A phenylalanine on a loop of the target, a DUF3850 domain-containing protein from Xenorhabdus, offered an aromatic face to the CDR3 of a 125-residue nanobody. Every effect reported here rests on modelled structures and computed outcomes, not on measurement.

Target sequence: MFDVRLPTQRINTMEINKMTKGTMNTIHNLKIRSVDFNAINGGDKKAEFRINDHEYKKGDFLGLHEIDDNDNFTSDSIFVKVTDVTVIDSDLYPQIGGEFVLLSFELSSMSYVFA

Starting nanobody: EVQLQASGGGFVQPGGSLRLSCAASGYTLSNKSIGWFRQAPGKEREFVSAIAGRGGGTTYYADSVKGRFTISRDNSKNTVYLQMNSLRAEDTATYYCAPPGWLFLQNYEEAYNYWGQGTQVTVSS

Folding the sequences together gives this model.
Amino acid sequence: MFDVRLPTQRINTMEINKMTKGTMNTIHNLKIRSVDFNAINGGDKKAEFRINDHEYKKGDFLGLHEIDDNDNFTSDSIFVKVTDVTVIDSDLYPQIGGEFVLLSFELSSMSYVFA
Amino acid sequence: EVQLQASGGGFVQPGGSLRLSCAASGYTLSNKSIGWFRQAPGKEREFVSAIAGRGGGTTYYADSVKGRFTISRDNSKNTVYLQMNSLRAEDTATYYCAPPGWLFLQNYEEAYNYWGQGTQVTVSS
């Protein structure tokens, strides 16, 4: 994934400011542990299972902000673009306490400036 | 733990120059993305510039500073710099350095104090 050096890595700085104000695509900011962070950043992991506590939609972004073993944010973040949302609830799995989503995604070129 | 300190601010006349420094102790900057941000009173913190830690150190600039500001990294001093030329009154702000992803952590109270004090830049005649 990091071997991509072509113009797709360019990020419009106006887009960065718009993203922090929520005026473009929705960004869902989530904590992620280093093992999963590295797997996603390396291209091996392309989905996340999460509590359905946001209004996740195809085309939204996840801002995945790495936390260490002491639950402190590190300097590293990656951004992925959601390509699919599968809702998982008690209708399908009666023993599952709550509503969850399987979020399928791909790395965004925005990740380059944040990782 | 990430601890970044911005310094080098001051008072300067329009058209003048300043160089800000972002230094860390106990934290190596050579492979880290580092951003400069600024906040004027009553305004939101805004992106100024960033240097990527990976991919050869690609640099990014807000349109308002492009051509006037230059971000750079000196690995031997474990420091990132922001050279600010042709300063204008609208550049007056407190300047901060941080990993760029921290801009998105406003919903996490534990990250509120990560940003530190910043360094004041005042451009006035």
């Amino acid at each position: 994934m990091f071997d991509v050096r072509l113009p797709t890595q360019r990020i419009n700085t106006m887009e960065i400011n718009k993203m922090t104000k929520g005026t473009m695509n929705t960004i869902h900011n989530l904590k992620i542990r280093s093992v999963d962070f590295n797997a996603i950043n390396g291209g091996d992991k392309k989905a996340e299972f999460r509590i359905n506590d946001h209004e996740y939609k195809k085309g939204d972004f996840l801002g995945l902000h790495e936390i260490d073993d002491n639950d402190n944010f590190t300097s590293d973040s990656i951004f992925v673009k959601v390509t699919d949302v599968t809702v998982i609830d008690s209708d399908l799995y009666p023993q599952i306490g709550g509503e969850f989503v399987l979020l399928s995604f791909e790395l965004s070129s925005m990740s380059y400036v944040f990782a | 733990e990430v601890q970044l300190q911005a310094s080098g601010g001051g008072f300067v006349q329009p058209g003048g120059s300043l160089r800000l420094s972002c230094a860390a102790s106990g934290y190596t900057l050579s492979n880290k993305s580092i951003g400069w941000f600024r906040q004027a009173p009553g305004k939101e913190r805004e992106f100024v510039s960033a240097i990527a830690g990976r991919g050869g150190g690609t640099t990014y600039y807000a349109d308002s500073v492009k051509g006037r500001f230059t971000i750079s990294r000196d690995n031997s001093k474990n420091t990132v710099y922001l050279q600010m030329n042709s300063l204008r009154a609208e550049d007056t702000a407190t300047y901060y350095c941080a990993p760029p992803g921290w801009l998105f952590l406003q919903n996490y109270e534990e990250a509120y104090n990560y940003w530190g004090q910043g360094t004041q830049v005042t451009v006035s005649s």

Numbering ran sequentially along each chain, without an antibody scheme. The binder's CDR3 surrounded that loop residue, target Phe73, and also reached target Phe114. Each trial was built on the baseline, the best design up to then.

In trial 1, Y112R in CDR3 was predicted to render the binder more potent than the baseline. Neither the tyrosine nor the arginine held a steady contact with the target, so the contacts did not explain the gain. The swap was carried forward.

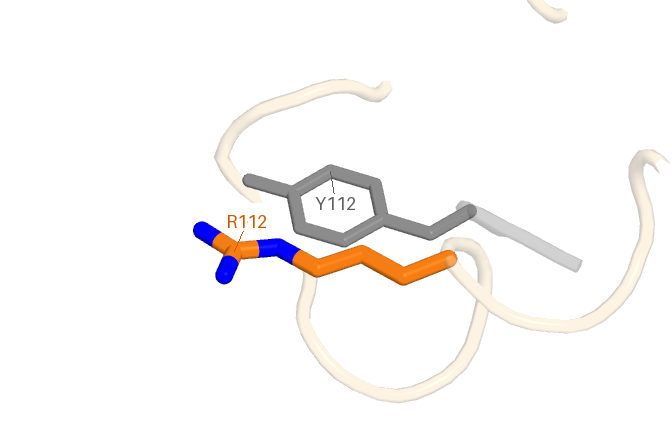
Y112R, with no target residue near enough to draw; close-ups show the old side chain in gray, the new in orange and target residues in blue. Dashes in these pictures mark polar contacts in a single prediction; only those that persist from model to model count as bonds in the text.

Grafting Y108E onto the baseline in trial 2 greatly loosened its predicted grip. Binder Tyr108, in CDR3, had hydrogen-bonded to the backbone of target Asn29 and lain against target Lys31 and Phe73. The glutamate variant could not be placed reliably. A possible charge pairing with the lysine was apparently no substitute for the ring.

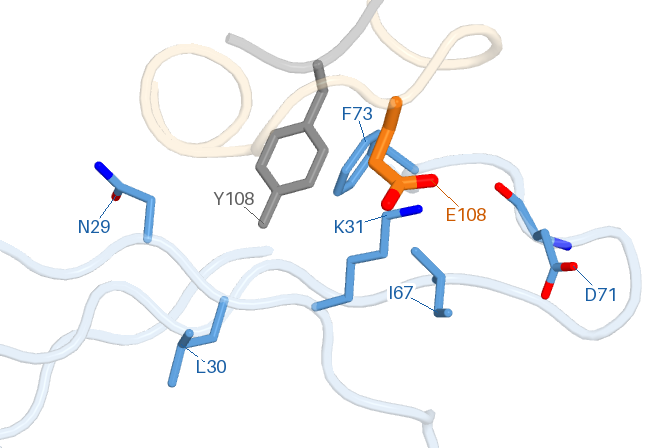
Y108E laid onto the earlier pose, with target Asn29, Lys31 and Phe73.

In trial 3, G55L in CDR2 made for an essentially unchanged binder in the prediction. The glycine had only grazed target Tyr112, whereas leucine rested against it. The added hydrophobic contact brought no clear benefit, and the baseline kept glycine.

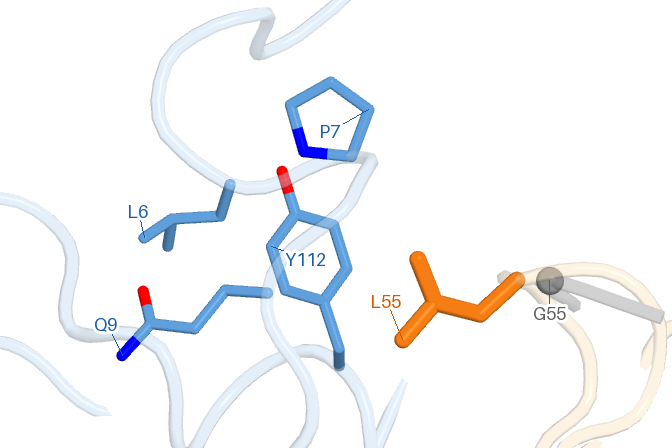
G55L with target Leu6, Pro7, Gln9 and Tyr112.

The computed outcome for P100V with G101S, in trial 4, was a large loss. Binder Pro100, in CDR3, had touched target Phe114, and valine reached target Phe79 and Met110 as well. Binder Gly101 had skimmed target His65, Ser77 and Phe114, while serine hydrogen-bonded to the backbone of target Ser75. These new contacts belonged to a different pose, and neither swap could be blamed alone.

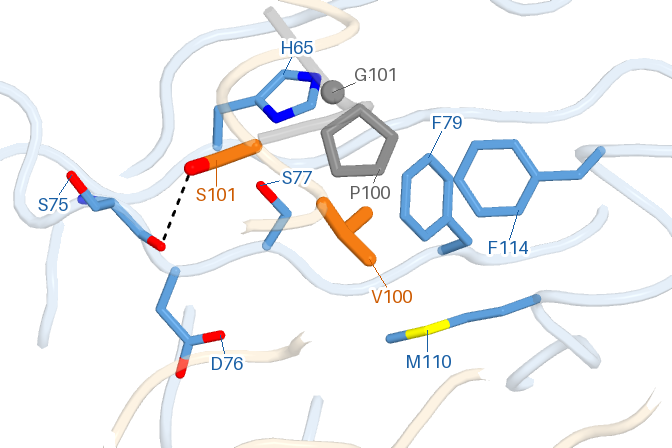
P100V and G101S with target Ser75, Phe79, Met110 and Phe114.

In trial 5, P99N was predicted to leave the binder far less potent. Binder Pro99 had sat against target Ser75 at the start of CDR3, and with asparagine no trustworthy pose emerged. Proline restricts the backbone, so it may have been shaping the loop as well.

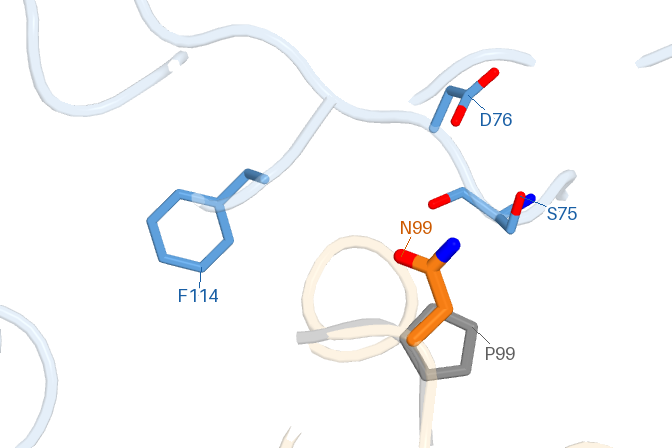
P99N laid onto the earlier pose, with target Ser75, Asp76 and Phe114.

Combining F104Y and Y108E in trial 6 sharply weakened the modelled grip. Binder Phe104, in CDR3, had nestled among the hydrophobic target residues Met19, Ile27, Phe79 and Phe114, and binder Tyr108 had bridged target Asn29, Lys31 and Phe73. The variant's placement was uncertain. Y108E had done as much alone, so the effect of the added hydroxyl remained unknown.

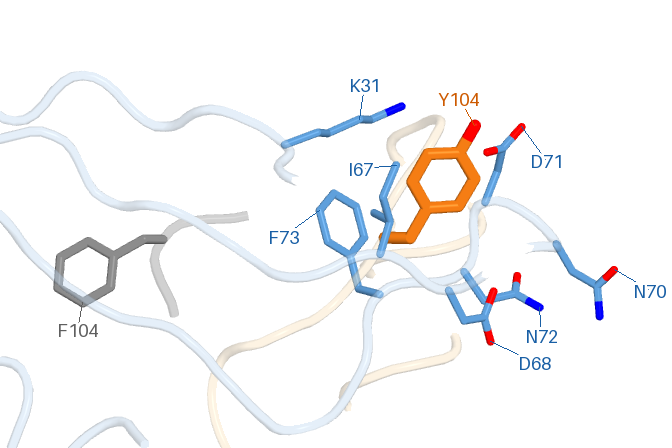
F104Y, with the variant laid onto the earlier pose and target Lys31, Ile67 and Phe73 drawn.

In trial 7, P100M made for a better predicted binder. Methionine, flexible and nonpolar, kept proline's contact with target Phe114, but the pose shifted. Binder Ser33 gained backbone hydrogen bonds at target Tyr112 and Ala115, and binder Glu44 met target Arg10. Binder Tyr27 lost a hydrogen bond to target Ser75, and binder Leu103 and Phe104 left target Thr20 and Met19, respectively. The benefit probably came from this reseating, and the swap joined the baseline.

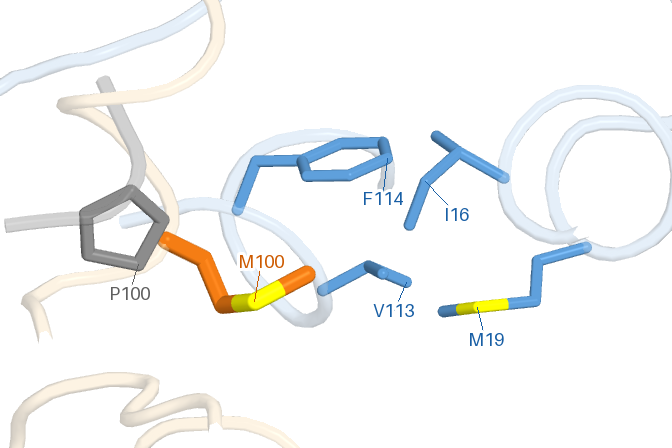
P100M with target Ile16, Met19, Val113 and Phe114.

For R54K in trial 8, the predicted result was a heavy loss. Binder Arg54, in CDR2, had hydrogen-bonded to target Asn41 while leaning on target Tyr112. Lysine kept only the tyrosine contact. Elsewhere, binder Arg112 lost its backbone hydrogen bond to target Gln9, and binder Lys32 gained contact with target Asp76. Since the charge was preserved, arginine's reach and hydrogen-bonding tip seemed to be what mattered.

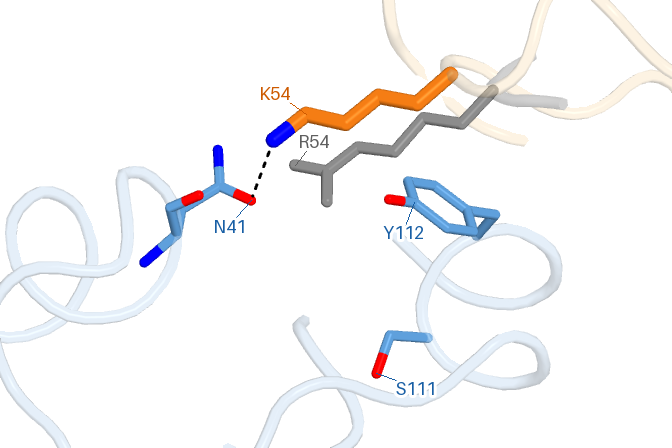
R54K with target Asn41, Ser111 and Tyr112.

In trial 9, G55A with P99L was expected to render the binder much less potent. Binder Gly55 had no lasting contact by then, binder Pro99 still met target Ser75, and the variant found no dependable pose. Position 55 had earlier tolerated leucine while position 99 had not tolerated asparagine, making the lost proline the likelier cause.

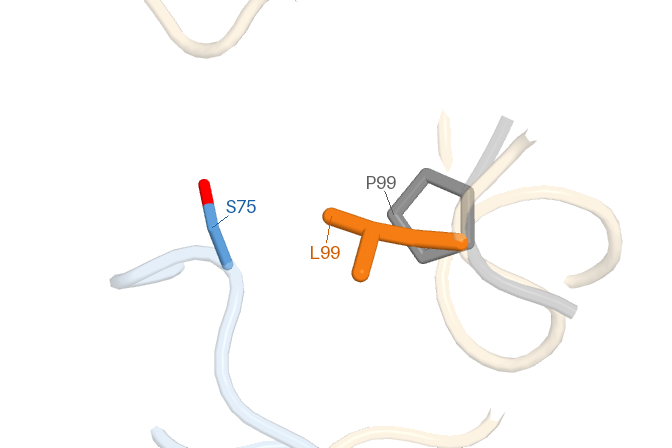
P99L beside target Ser75.

Adding Q106I in trial 10 severely loosened the computed grip. Binder Gln106, in CDR3, had hydrogen-bonded to the backbone of target Ile11, and the variant could not be positioned with confidence. Isoleucine's side chain cannot make that bond, and its branching may also have strained the loop.

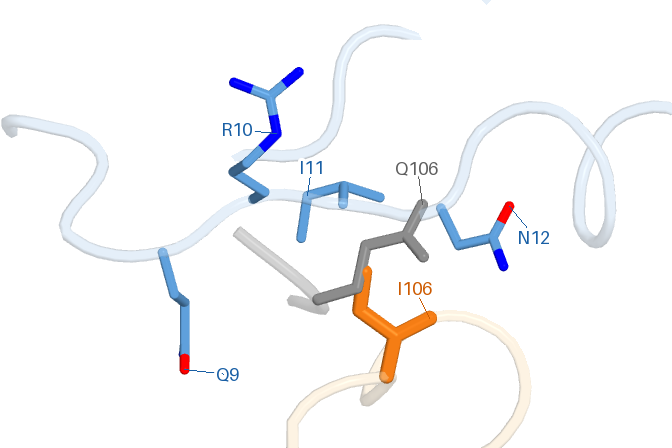
Q106I with target Gln9, Arg10, Ile11 and Asn12.

In trial 11, Y27H with R112Y made for a stronger binder in the model. In CDR1, binder Tyr27 had touched target Ser75 and hydrogen-bonded to its backbone, whereas histidine only brushed it. Binder Arg112 had bonded through its backbone to target Gln9. The restored tyrosine lay against target Val4 and hydrogen-bonded to the backbone of target Arg5, contacts it had lacked at the start, perhaps because the pose had since moved. Binder Tyr114 gained a hydrogen bond to target Asn72, while binder Phe104 left target His65. Both swaps were kept, though their contributions could not be separated.

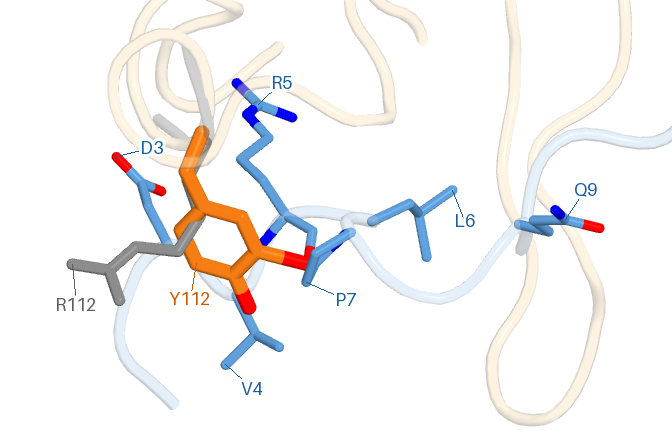
R112Y with target Val4, Arg5 and Gln9.

The modelled outcome for W102S with N113E, both in CDR3, was a large loss in trial 12. Binder Trp102 had hydrogen-bonded to the backbone of target Thr74, and binder Asn113 had lightly touched target Asp3 and Arg5. Neither replacement held a steady contact. Binder Lys32 also left target Ser75, and binder Tyr114 lost its bond to target Asn72. Removing the bulky indole was the more plausible cause, but it was not tested alone.

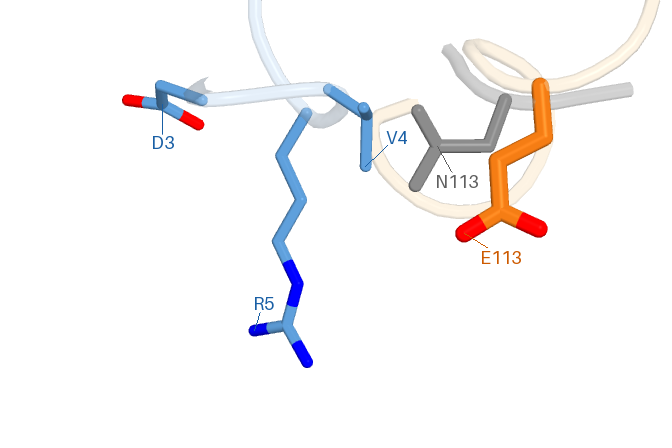
N113E with target Asp3, Val4 and Arg5.

In trial 13, Y108A was predicted to cut potency drastically. Alanine removed the ring that had rested on target Asn29, Lys31 and Phe73, along with the hydrogen bond to the Asn29 backbone, and no reliable pose remained. Together with the glutamate result, this suggested that the tyrosine was an anchor.

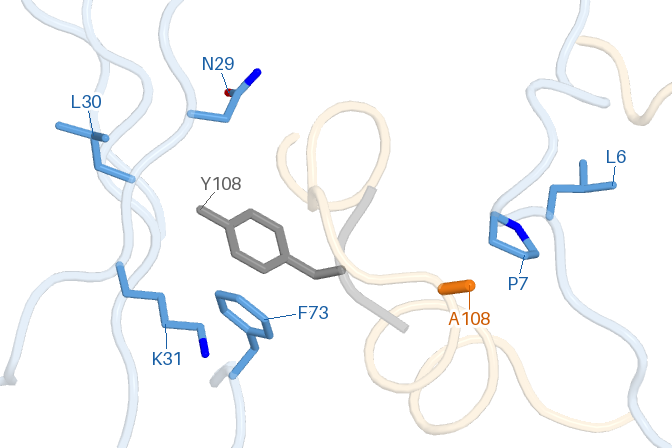
Y108A laid onto the earlier pose, with target Asn29, Lys31 and Phe73.

Introducing A111K in trial 14 loosened the predicted grip. Binder Ala111, in CDR3, had fitted against target Phe73, but lysine only glanced off target Asn72 and Phe73. Neighbouring binder Glu110 lost its salt bridge to target Lys31 and its own Phe73 contact, and binder Phe104 traded target Met24 for Met110. The long, charged side chain probably disturbed a close fit.

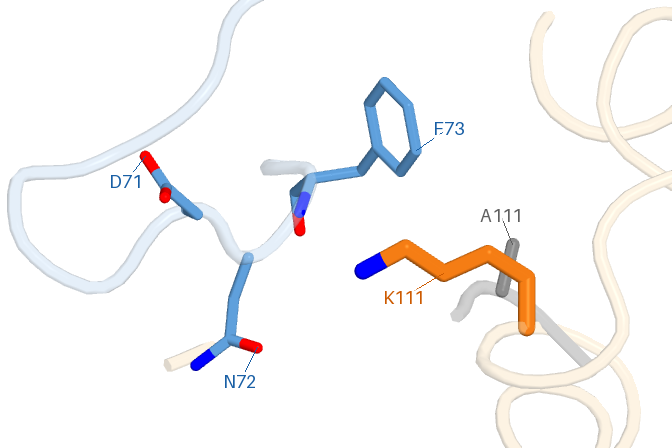
A111K with target Asp71, Asn72 and Phe73.

In trial 15, F104M made for a far worse computed binder. Methionine kept the phenylalanine's contacts with target Ile27, Phe79 and Phe114, lost target Met24, and added target His65 and a backbone hydrogen bond to target Asn29. Binder Gln39 and Gln106 gained bonds to the backbone of target Thr8 and Ile11, respectively. These additions did not compensate, perhaps because a flat, rigid ring filled the hydrophobic patch better.

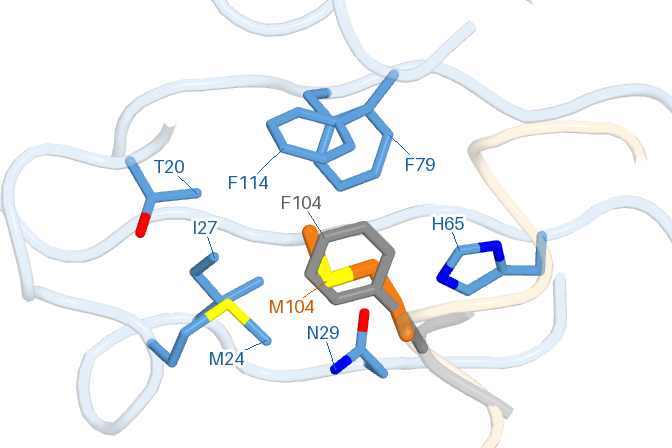
F104M with target Met24, Ile27, Phe79 and Phe114.

The predicted outcome for N113D with Y114M, in trial 16, was a wash. Aspartate gave up the faint contacts of binder Asn113 with target Asp3 and Arg5. Methionine stayed against target Phe73 but lacked the hydrogen bonds from binder Tyr114 to target Asn72 and the Phe73 backbone. Nonpolar contact may have sufficed at this end of CDR3, and the baseline stood.

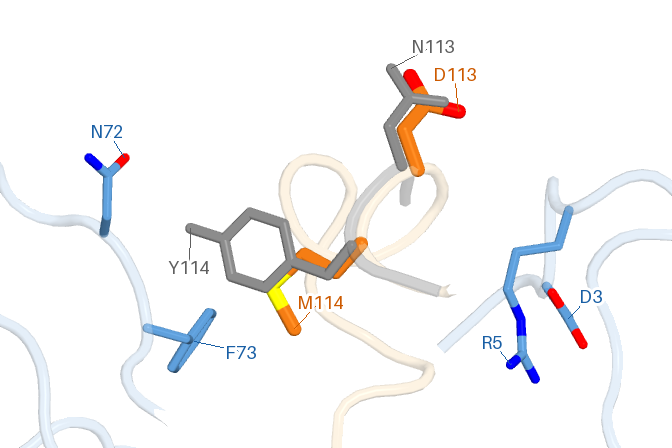
N113D and Y114M with target Asp3, Arg5, Asn72 and Phe73.

The best design came from trial 11. It differed from the start only by Y27H and P100M, had a confidently modelled interface, and was predicted to bind far better.

Final nanobody: EVQLQASGGGFVQPGGSLRLSCAASGHTLSNKSIGWFRQAPGKEREFVSAIAGRGGGTTYYADSVKGRFTISRDNSKNTVYLQMNSLRAEDTATYYCAPMGWLFLQNYEEAYNYWGQGTQVTVSS

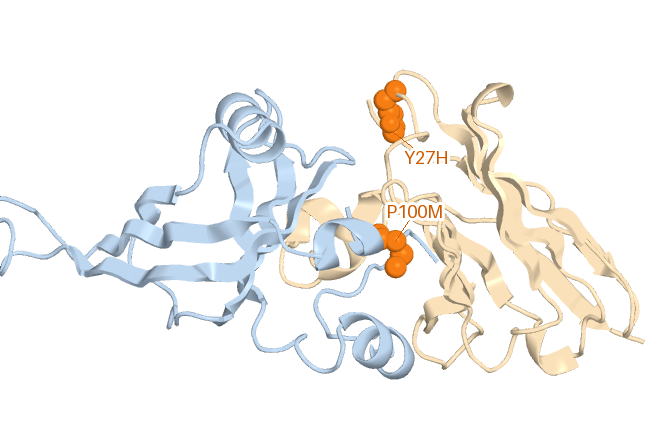
The final complex, with the target in pale blue, the binder in pale orange and side chains that differ from the start as orange spheres.

Overall, the predictions favored a CDR3 that covered both target phenylalanines, Phe73 and Phe114. Near target Phe73, they preferred tyrosine at binder position 108 and a small residue at 111, leaving binder Glu110 paired with target Lys31. Near target Phe114, they preferred an aromatic ring at binder 104 and methionine at 100. They also favored binder Pro99 against target Ser75, binder Arg54 reaching target Asn41, binder Gln106 beside target Ile11 and, less certainly, binder Trp102 at target Thr74. Binder positions 55, 113 and 114 looked more forgiving. The changes to avoid were removing the rings at 104 or 108, replacing the proline at 99, putting a long charged residue at 111, and trading away the hydrogen-bonding groups at 54 or 106.